The starting design was a 75-residue minibinder set against a putative Fis-like DNA-binding protein from Pseudomonadota.

Target sequence: MESPAYTKQDKYNENDIKTDSRLADTVRLALGKYFEDLDGHAGNDLYRMVIDEVEKPLLDMVMQQMGGNQTHAAQILGITRSTLRKKLKRHQLD

Starting design: MSEEERQELLRLHEELLKVAEELYKKLNEEDKKIAELGIFVFRDAYERLKAGFRPIYSKEDLEMFIQTFKELIAQ

Predicted complex (target, then binder):
């Protein structure tokens, strides 16, 4: 079971204010529920196709916005860096 | 889920997108990047519900998102 509770790498700097804002917290919650739903359907071939069609552009967008920084991208997505790396490899975005 | 519940969820998605876009216009550039991620998944969730897939967000989820964004707009 993948858990969004791994989403925070230990903060190596405490000025990452965006990850603590009310906007960021709300968006992170929305993203977490979104990925949880997609992963819950991963065994269905139809939903697997849908996952690939939407997950890739979402991950691409986050990586672009974070300048390629996987730690920051994982923080905003509410997933672990390890989970993010697996998803990036699956979509050939690494 | 009943058709009434489905139609309510559709209306809540529409309101969420409207409020999220209104909030977006008021955000600084850094926060706009964060909001874009939210808008992306809210729109996809809405399109999937329209297409007959099970909802990603509950009524309670949508109401909380809407309320939060309205409060952020009022700041």
């Amino acid at each position: 079971m993948e858990s969004p509770a791994y989403t925070k790498q230990d903060k190596y700097n405490e000025n990452d204010i965006k990850t603590d804002s009310r906007l960021a917290d709300t968006v992170r919650l929305a993203l977490g529920k979104y990925f949880e739903d997609l992963d819950g359907h991963a065994g269905n071939d139809l939903y697997r196709m849908v996952i690939d069609e939407v997950e890739k552009p979402l991950l691409d967008m986050v990586m672009q916005q974070m300048g390629g920084n996987q730690t920051h991208a994982a923080q905003i997505l509410g997933i672990t860096r390890s989970t993010l790396r697996k998803k990036l490899k699956r979509h050939q975005l690494d | 889920m009943s058709e009434e519940e489905r139609q309510e969820l559709l209306r809540l998605h529409e309101e969420l997108l409207k409020v999220a876009e209104e909030l977006y216009k008021k955000l600084n550039e850094e926060d706009k990047k964060i909001a874009e991620l939210g808008i992306f998944v809210f729109r996809d969730a809405y399109e999937r519900l329209k297409a007959g897939f099970r909802p990603i967000y509950s009524k309670e989820d949508l109401e909380m998102f809407i309320q939060t964004f309205k409060e952020l707009i009022a700041q």

The binder's second helix laid I34, L37, F40 and V41 across a hydrophobic target surface that included L23, V27, L31, L58 and M61. Its third helix ran along target R22, T26, A30 and K33, and the loop between those helices reached target Y34, D37 and Y47.

All structures here were computer models, and the effects on binding were predicted from them, not measured. Each variant was made from the best design so far, the parent sequence, and its mutations were kept only if it did better.

The combination V41M, D44F and F53K was predicted to be highly detrimental to binding. Originally, V41 sat against target L31, Y34 and L58, D44 hydrogen-bonded to target Y34, and F53 met target Y47. The variant could not be placed reliably on the target. Two larger side chains may have crowded the area around Y34, but no single mutation can be blamed.

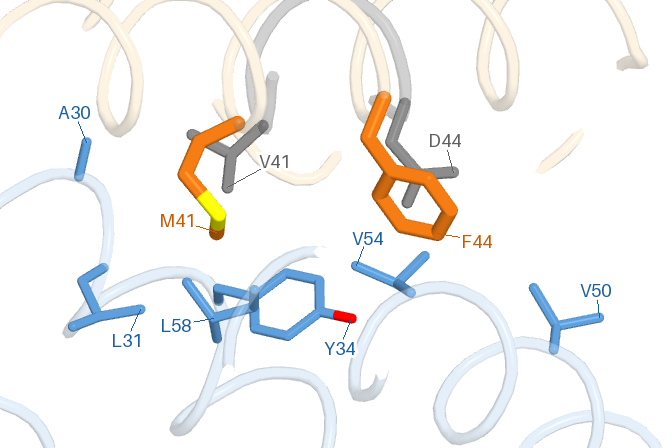
D44F and V41M near target L31, Y34 and L58, with old side chains in gray, new ones in orange and target residues in blue. Here and below, any dashes link polar atoms that lie close in one sampled model; the description keeps to bonds found in a majority of the models.

In the computational screen, Q75M left predicted binding about the same. The terminal glutamine had only grazed target R22, and methionine found no lasting partner, so little seemed to depend on this side chain.

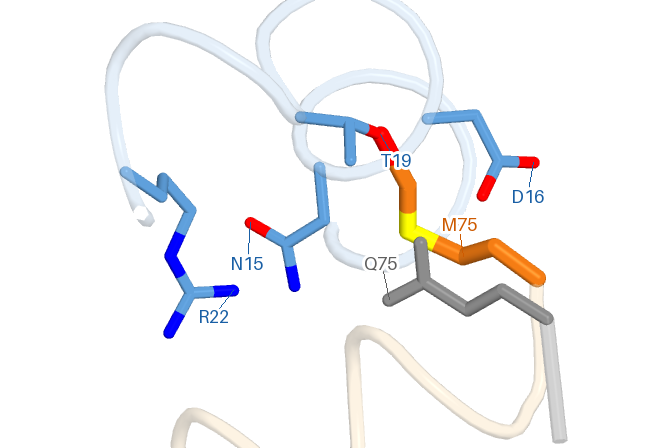
Q75M near target D16, T19 and R22.

With L72V installed, the design was expected to be an equivalent binder. Leucine had rested on target R22 and L23, while the shorter valine hardly reached R22. Binder F69 picked up target L23, perhaps compensating.

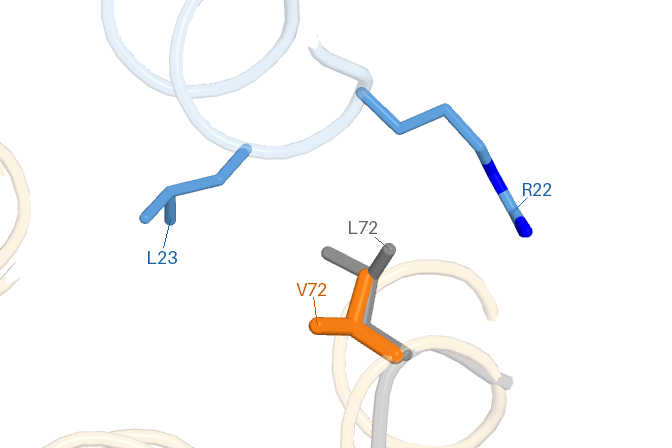
L72V beside target R22 and L23.

For modelled binding, E30K, A35L and Y57F together were neutral. Position 30 exchanged contact with target K18 for a salt bridge to D20, and L35 reached target L23. Without the tyrosine hydroxyl, F57 lost a hydrogen bond to the target A30 backbone but kept its ring contacts. Binder E36 also lost its hydrogen bond to target Q65, so gains and losses may have cancelled.

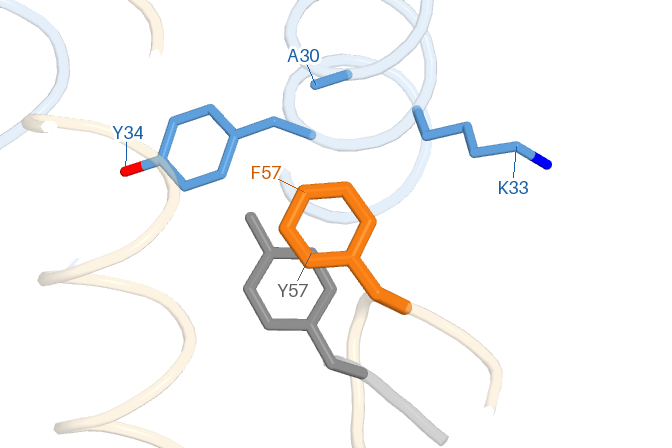
Y57F beside target A30, K33 and Y34.

I34H, F65N and E71D were predicted to leave binding essentially unchanged. Histidine held on to target L23 and A24 but lost V27, and asparagine gave up most of the phenylalanine's contact with target T26 and A30. D71 preserved the salt bridge to target R22. The contacts do not explain why the lost packing cost so little.

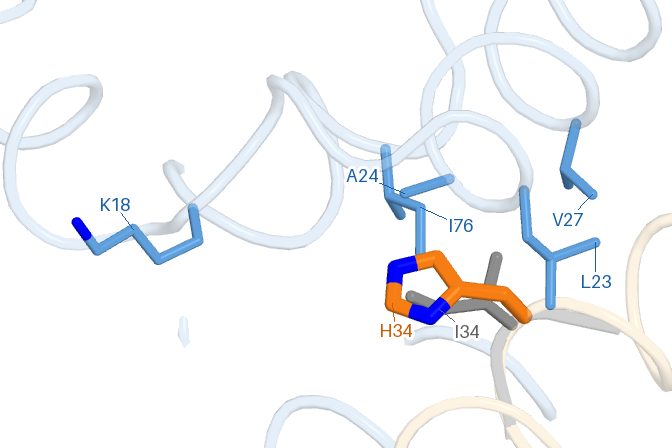
I34H among target L23, A24 and V27.

Carrying F42M, the design was expected to bind about as well as the parent sequence. The flexible methionine only brushed target A30, where the ring had rested, but binder V41 gained a contact there and may have filled in.

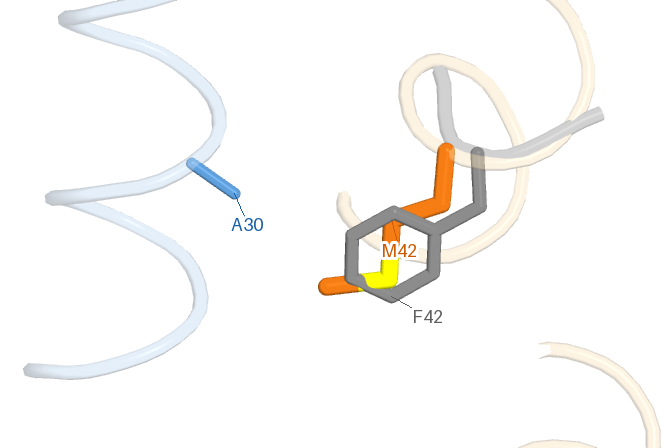
F42M next to target A30.

The computed effect of L27V, E30G and M64R on binding was neutral. V27 and R64 kept only faint contact with target L23 and L29, respectively, and glycine lost target K18. The original contacts probably contributed little.

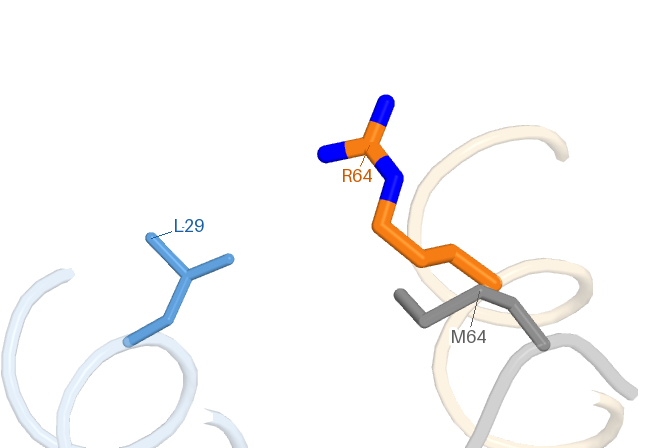
M64R next to target L29.

F40D, F53Y and T68G were predicted to weaken binding sharply. The old side chains had covered target L58 and M61, Y47, and T26, respectively, and the variant gave no trustworthy bound structure. F40D is a plausible culprit, since burying a charge against hydrophobic residues is costly, though it was not tested alone.

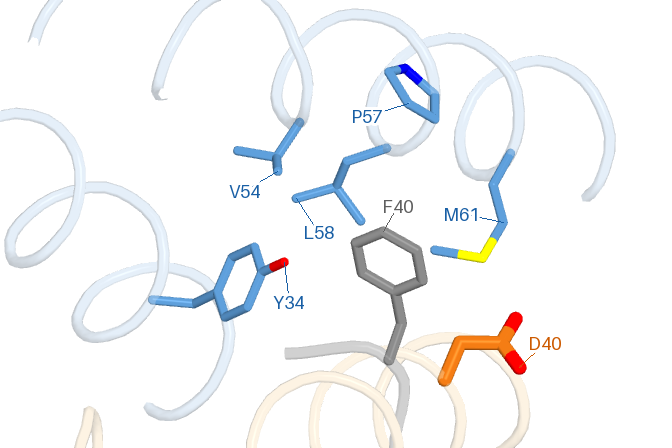
F40D facing target V54, P57, L58 and M61.

With F53G, Y57F and T68N in place, the model suggested an equivalent binder. Glycine gave up target Y47, F57 again packed without its hydrogen bond, and N68 hydrogen-bonded to target T26 while touching R22. Tolerance of glycine at 53 suggests that the two earlier large setbacks arose mainly at other positions.

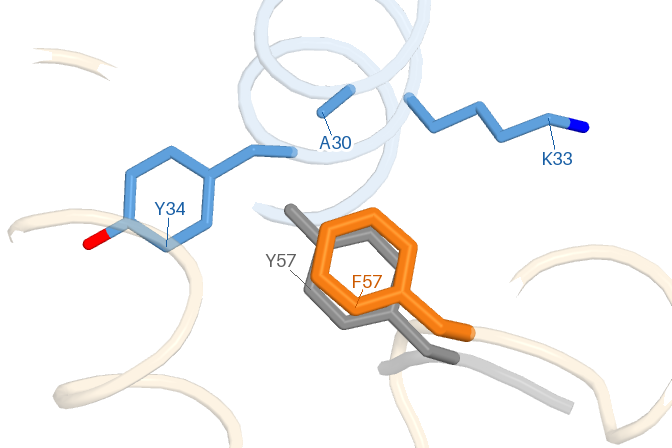
Y57F with target A30, K33 and Y34.

For predicted binding, L27A, E36R and L37P were beneficial, and this variant became the parent sequence. Arginine kept the hydrogen bond to target Q65 and added packing against M61, which suits its long aliphatic stem. Proline retained target L31, M61 and V62 but lost I76, while alanine let go of target L23. Binder F53 also gained target L46. Proline usually strains a helix, but here it may have shaped the backbone to fit, although its contribution was not isolated.

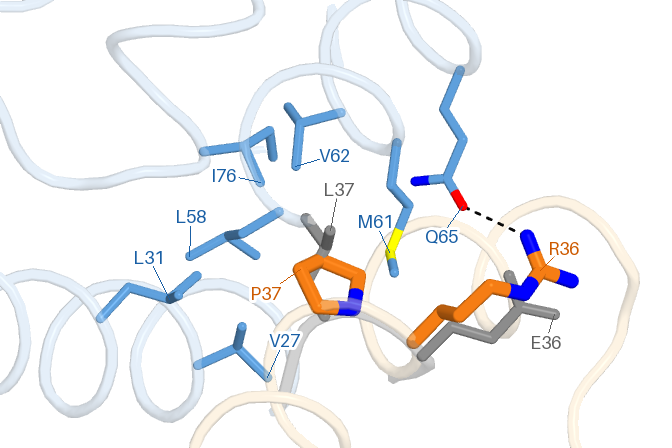
L37P and E36R near target L31, M61, V62 and Q65.

The screen predicted little change in binding from M1P, E30K and A35L. Position 1 stayed clear of the target. As before, K30 paired with target D20 and L35 settled against target L23, while binder R48 and F53 lost target V50 and L46, possibly offsetting those gains.

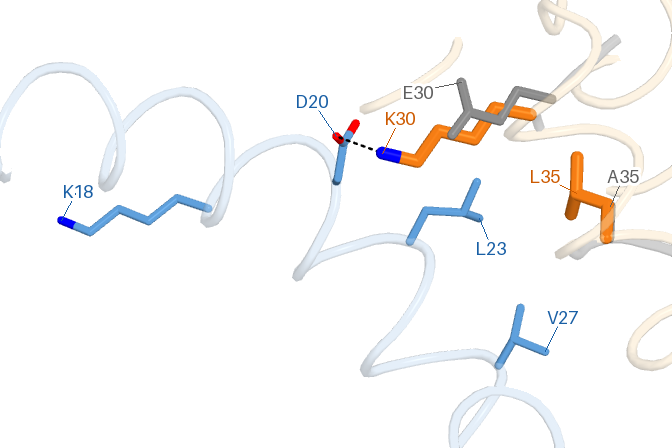
E30K and A35L near target K18, D20, L23 and V27.

With E30K alone, the design was expected to be an inferior binder. Glutamate had lain against target K18, whereas lysine only skimmed target D16 and T19 and formed no salt bridge. Binder F53 also lost target L46. A positive charge near K18 may be unfavorable unless offset, and both neutral variants containing E30K had A35L and the bridge to target D20.

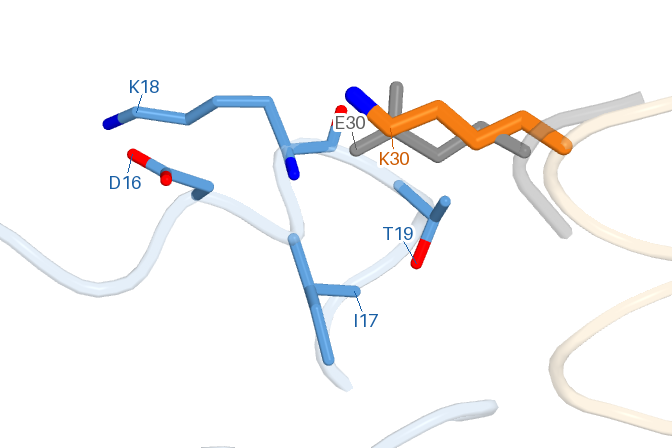
E30K near target D16, K18 and T19.

I56L was neutral for computed binding. Leucine met the same target residues as isoleucine, Y34 and D37, suggesting that this loop position accepts either branching pattern.

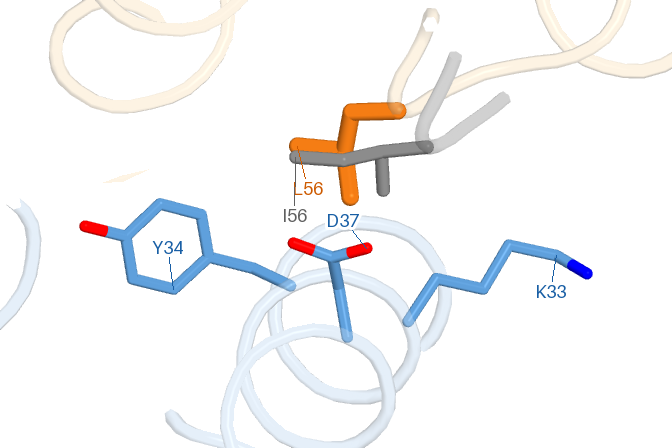
I56L beside target K33, Y34 and D37.

I34V, G38A and Y57F were predicted to strengthen binding, and all three were carried forward. Valine kept target L23 and V27 and traded A24 for T19 and I76. Alanine placed a methyl group against target V27, which glycine had scarcely reached, and it also favors a helix more than glycine does. F57 stayed on target A30 and K33, while binder D31 and Q75 gained hydrogen bonds to target D20. Since Y57F had appeared in two neutral variants, positions 34 and 38 seem the likelier sources of the gain.

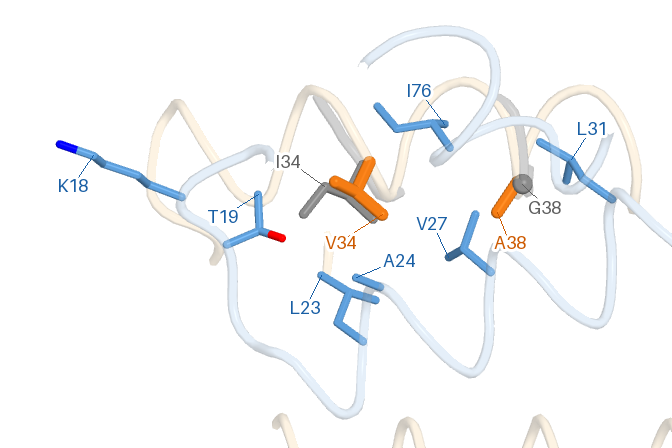
I34V and G38A among target T19, L23, V27 and I76.

Once F40Y, D44E and E71D were installed, the model pointed to a weaker binder. Tyrosine hydrogen-bonded to the target V54 backbone but lost the ring's packing with V54 and P57. The longer E44 left target Y34 for V54, giving up a hydrogen bond, and the shorter D71 lost the salt bridge to target R22. Aspartate had kept that bridge earlier, so length alone cannot explain its loss.

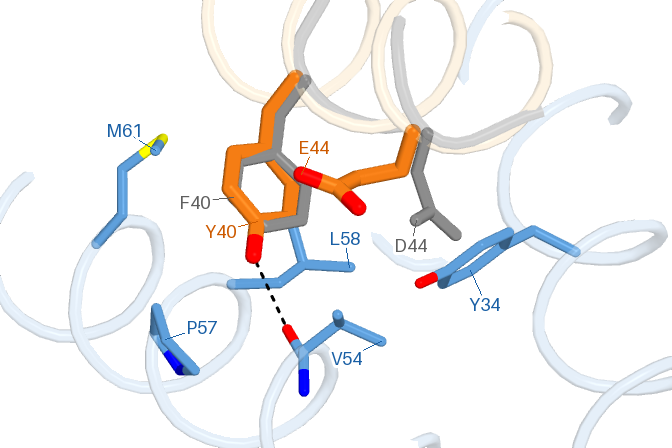
F40Y and D44E near target Y34, V54, P57, L58 and M61.

For binding to the target, R54Y was computed to be beneficial, and it joined the parent sequence. Arginine in this loop had formed a salt bridge with target D37 and a hydrogen bond with H41, yet tyrosine made no persistent contact. The contacts do not explain the improvement, though an effect on loop shape is possible.

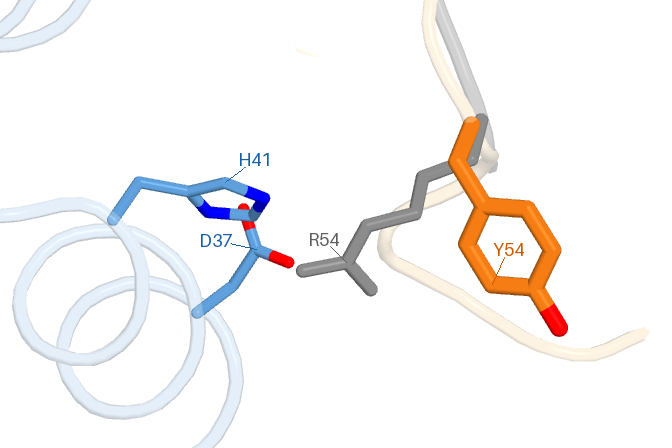
R54Y with target D37 and H41.

In the screen, V34I, P37L and L72D were predicted to weaken binding greatly. I34 returned to target A24 at the expense of T19 and I76, L37 added target Q65 and I76, and binder K33 lost target M66. D72 lost target R22 and put a charge against hydrophobic L23, which was probably costly. Both reversions also undid parts of earlier improved variants, so the cause remained uncertain.

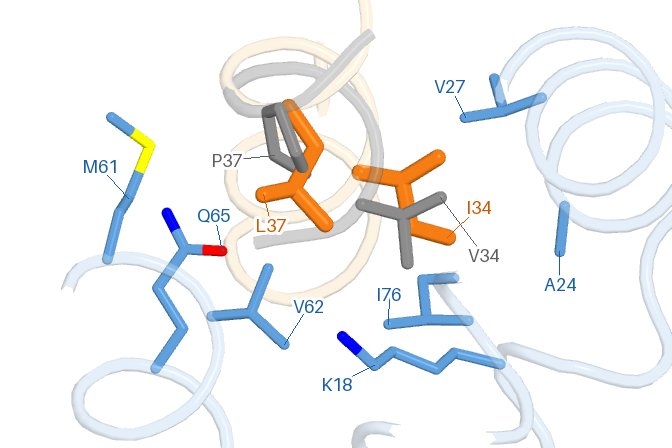
V34I and P37L among target A24, V27, M61, Q65 and I76.

With P37L, E71K and L72A, the design was expected to be a far poorer binder. Leucine again reached target Q65 and I76, but the charge reversal at 71 removed the salt bridge to target R22, and alanine no longer touched R22 or L23. This variant and the previous one both removed P37 and L72, so either loss, or both, may have mattered.

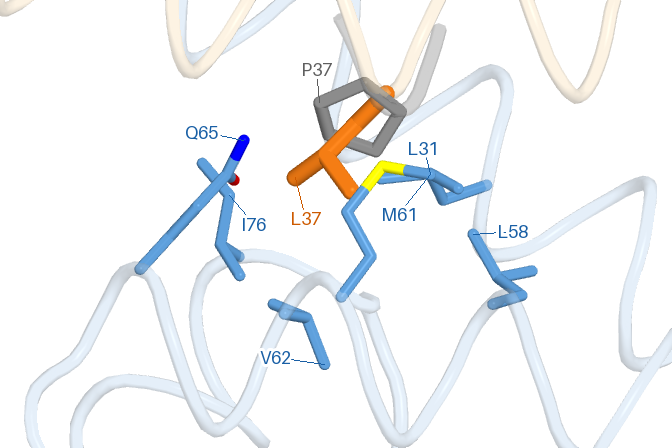
P37L facing target M61, V62, Q65 and I76.

The best design overall carried L27A, I34V, E36R, L37P, G38A, R54Y and Y57F. It was predicted to bind far better than the start, with a confidently modelled interface.

Final design: MSEEERQELLRLHEELLKVAEELYKKANEEDKKVARPAIFVFRDAYERLKAGFYPIFSKEDLEMFIQTFKELIAQ

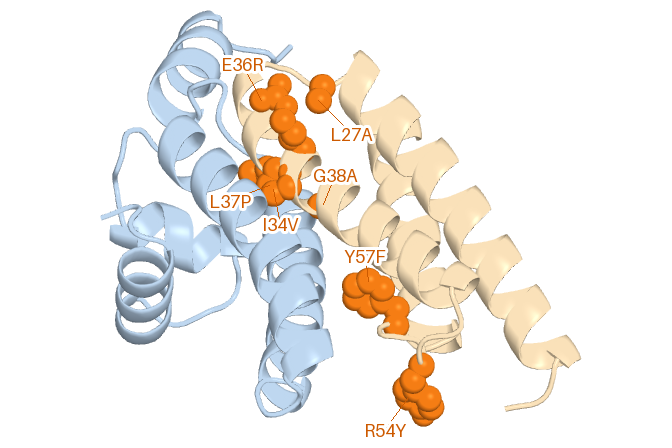
The final complex, with the target in pale blue, the binder in pale orange and side chains that differ from the start as orange spheres.

For this target, the predictions favor compact hydrophobic residues on the binder's second helix: V34 and A38 against target V27, P37 against target M61 and V62, and V41 against target L31 and L58. They also favor a nonpolar ring at 40 for the patch around target L58, aspartate at 44 to hydrogen-bond with target Y34, and arginine at 36 to reach target M61 and Q65. In the binder's loop, tyrosine was preferred to arginine at 54, and the ring at 57 needed no hydroxyl. On the third helix, the models favor an acid at 71 for target R22 and a hydrophobic residue at 72 near target L23.

The predictions argue against E30K on its own. More tentatively, because these mutations came in groups, they disfavor a charge or hydroxyl at 40, larger residues at 41 and 44, a return to leucine at 37, lysine at 71, and aspartate or alanine at 72.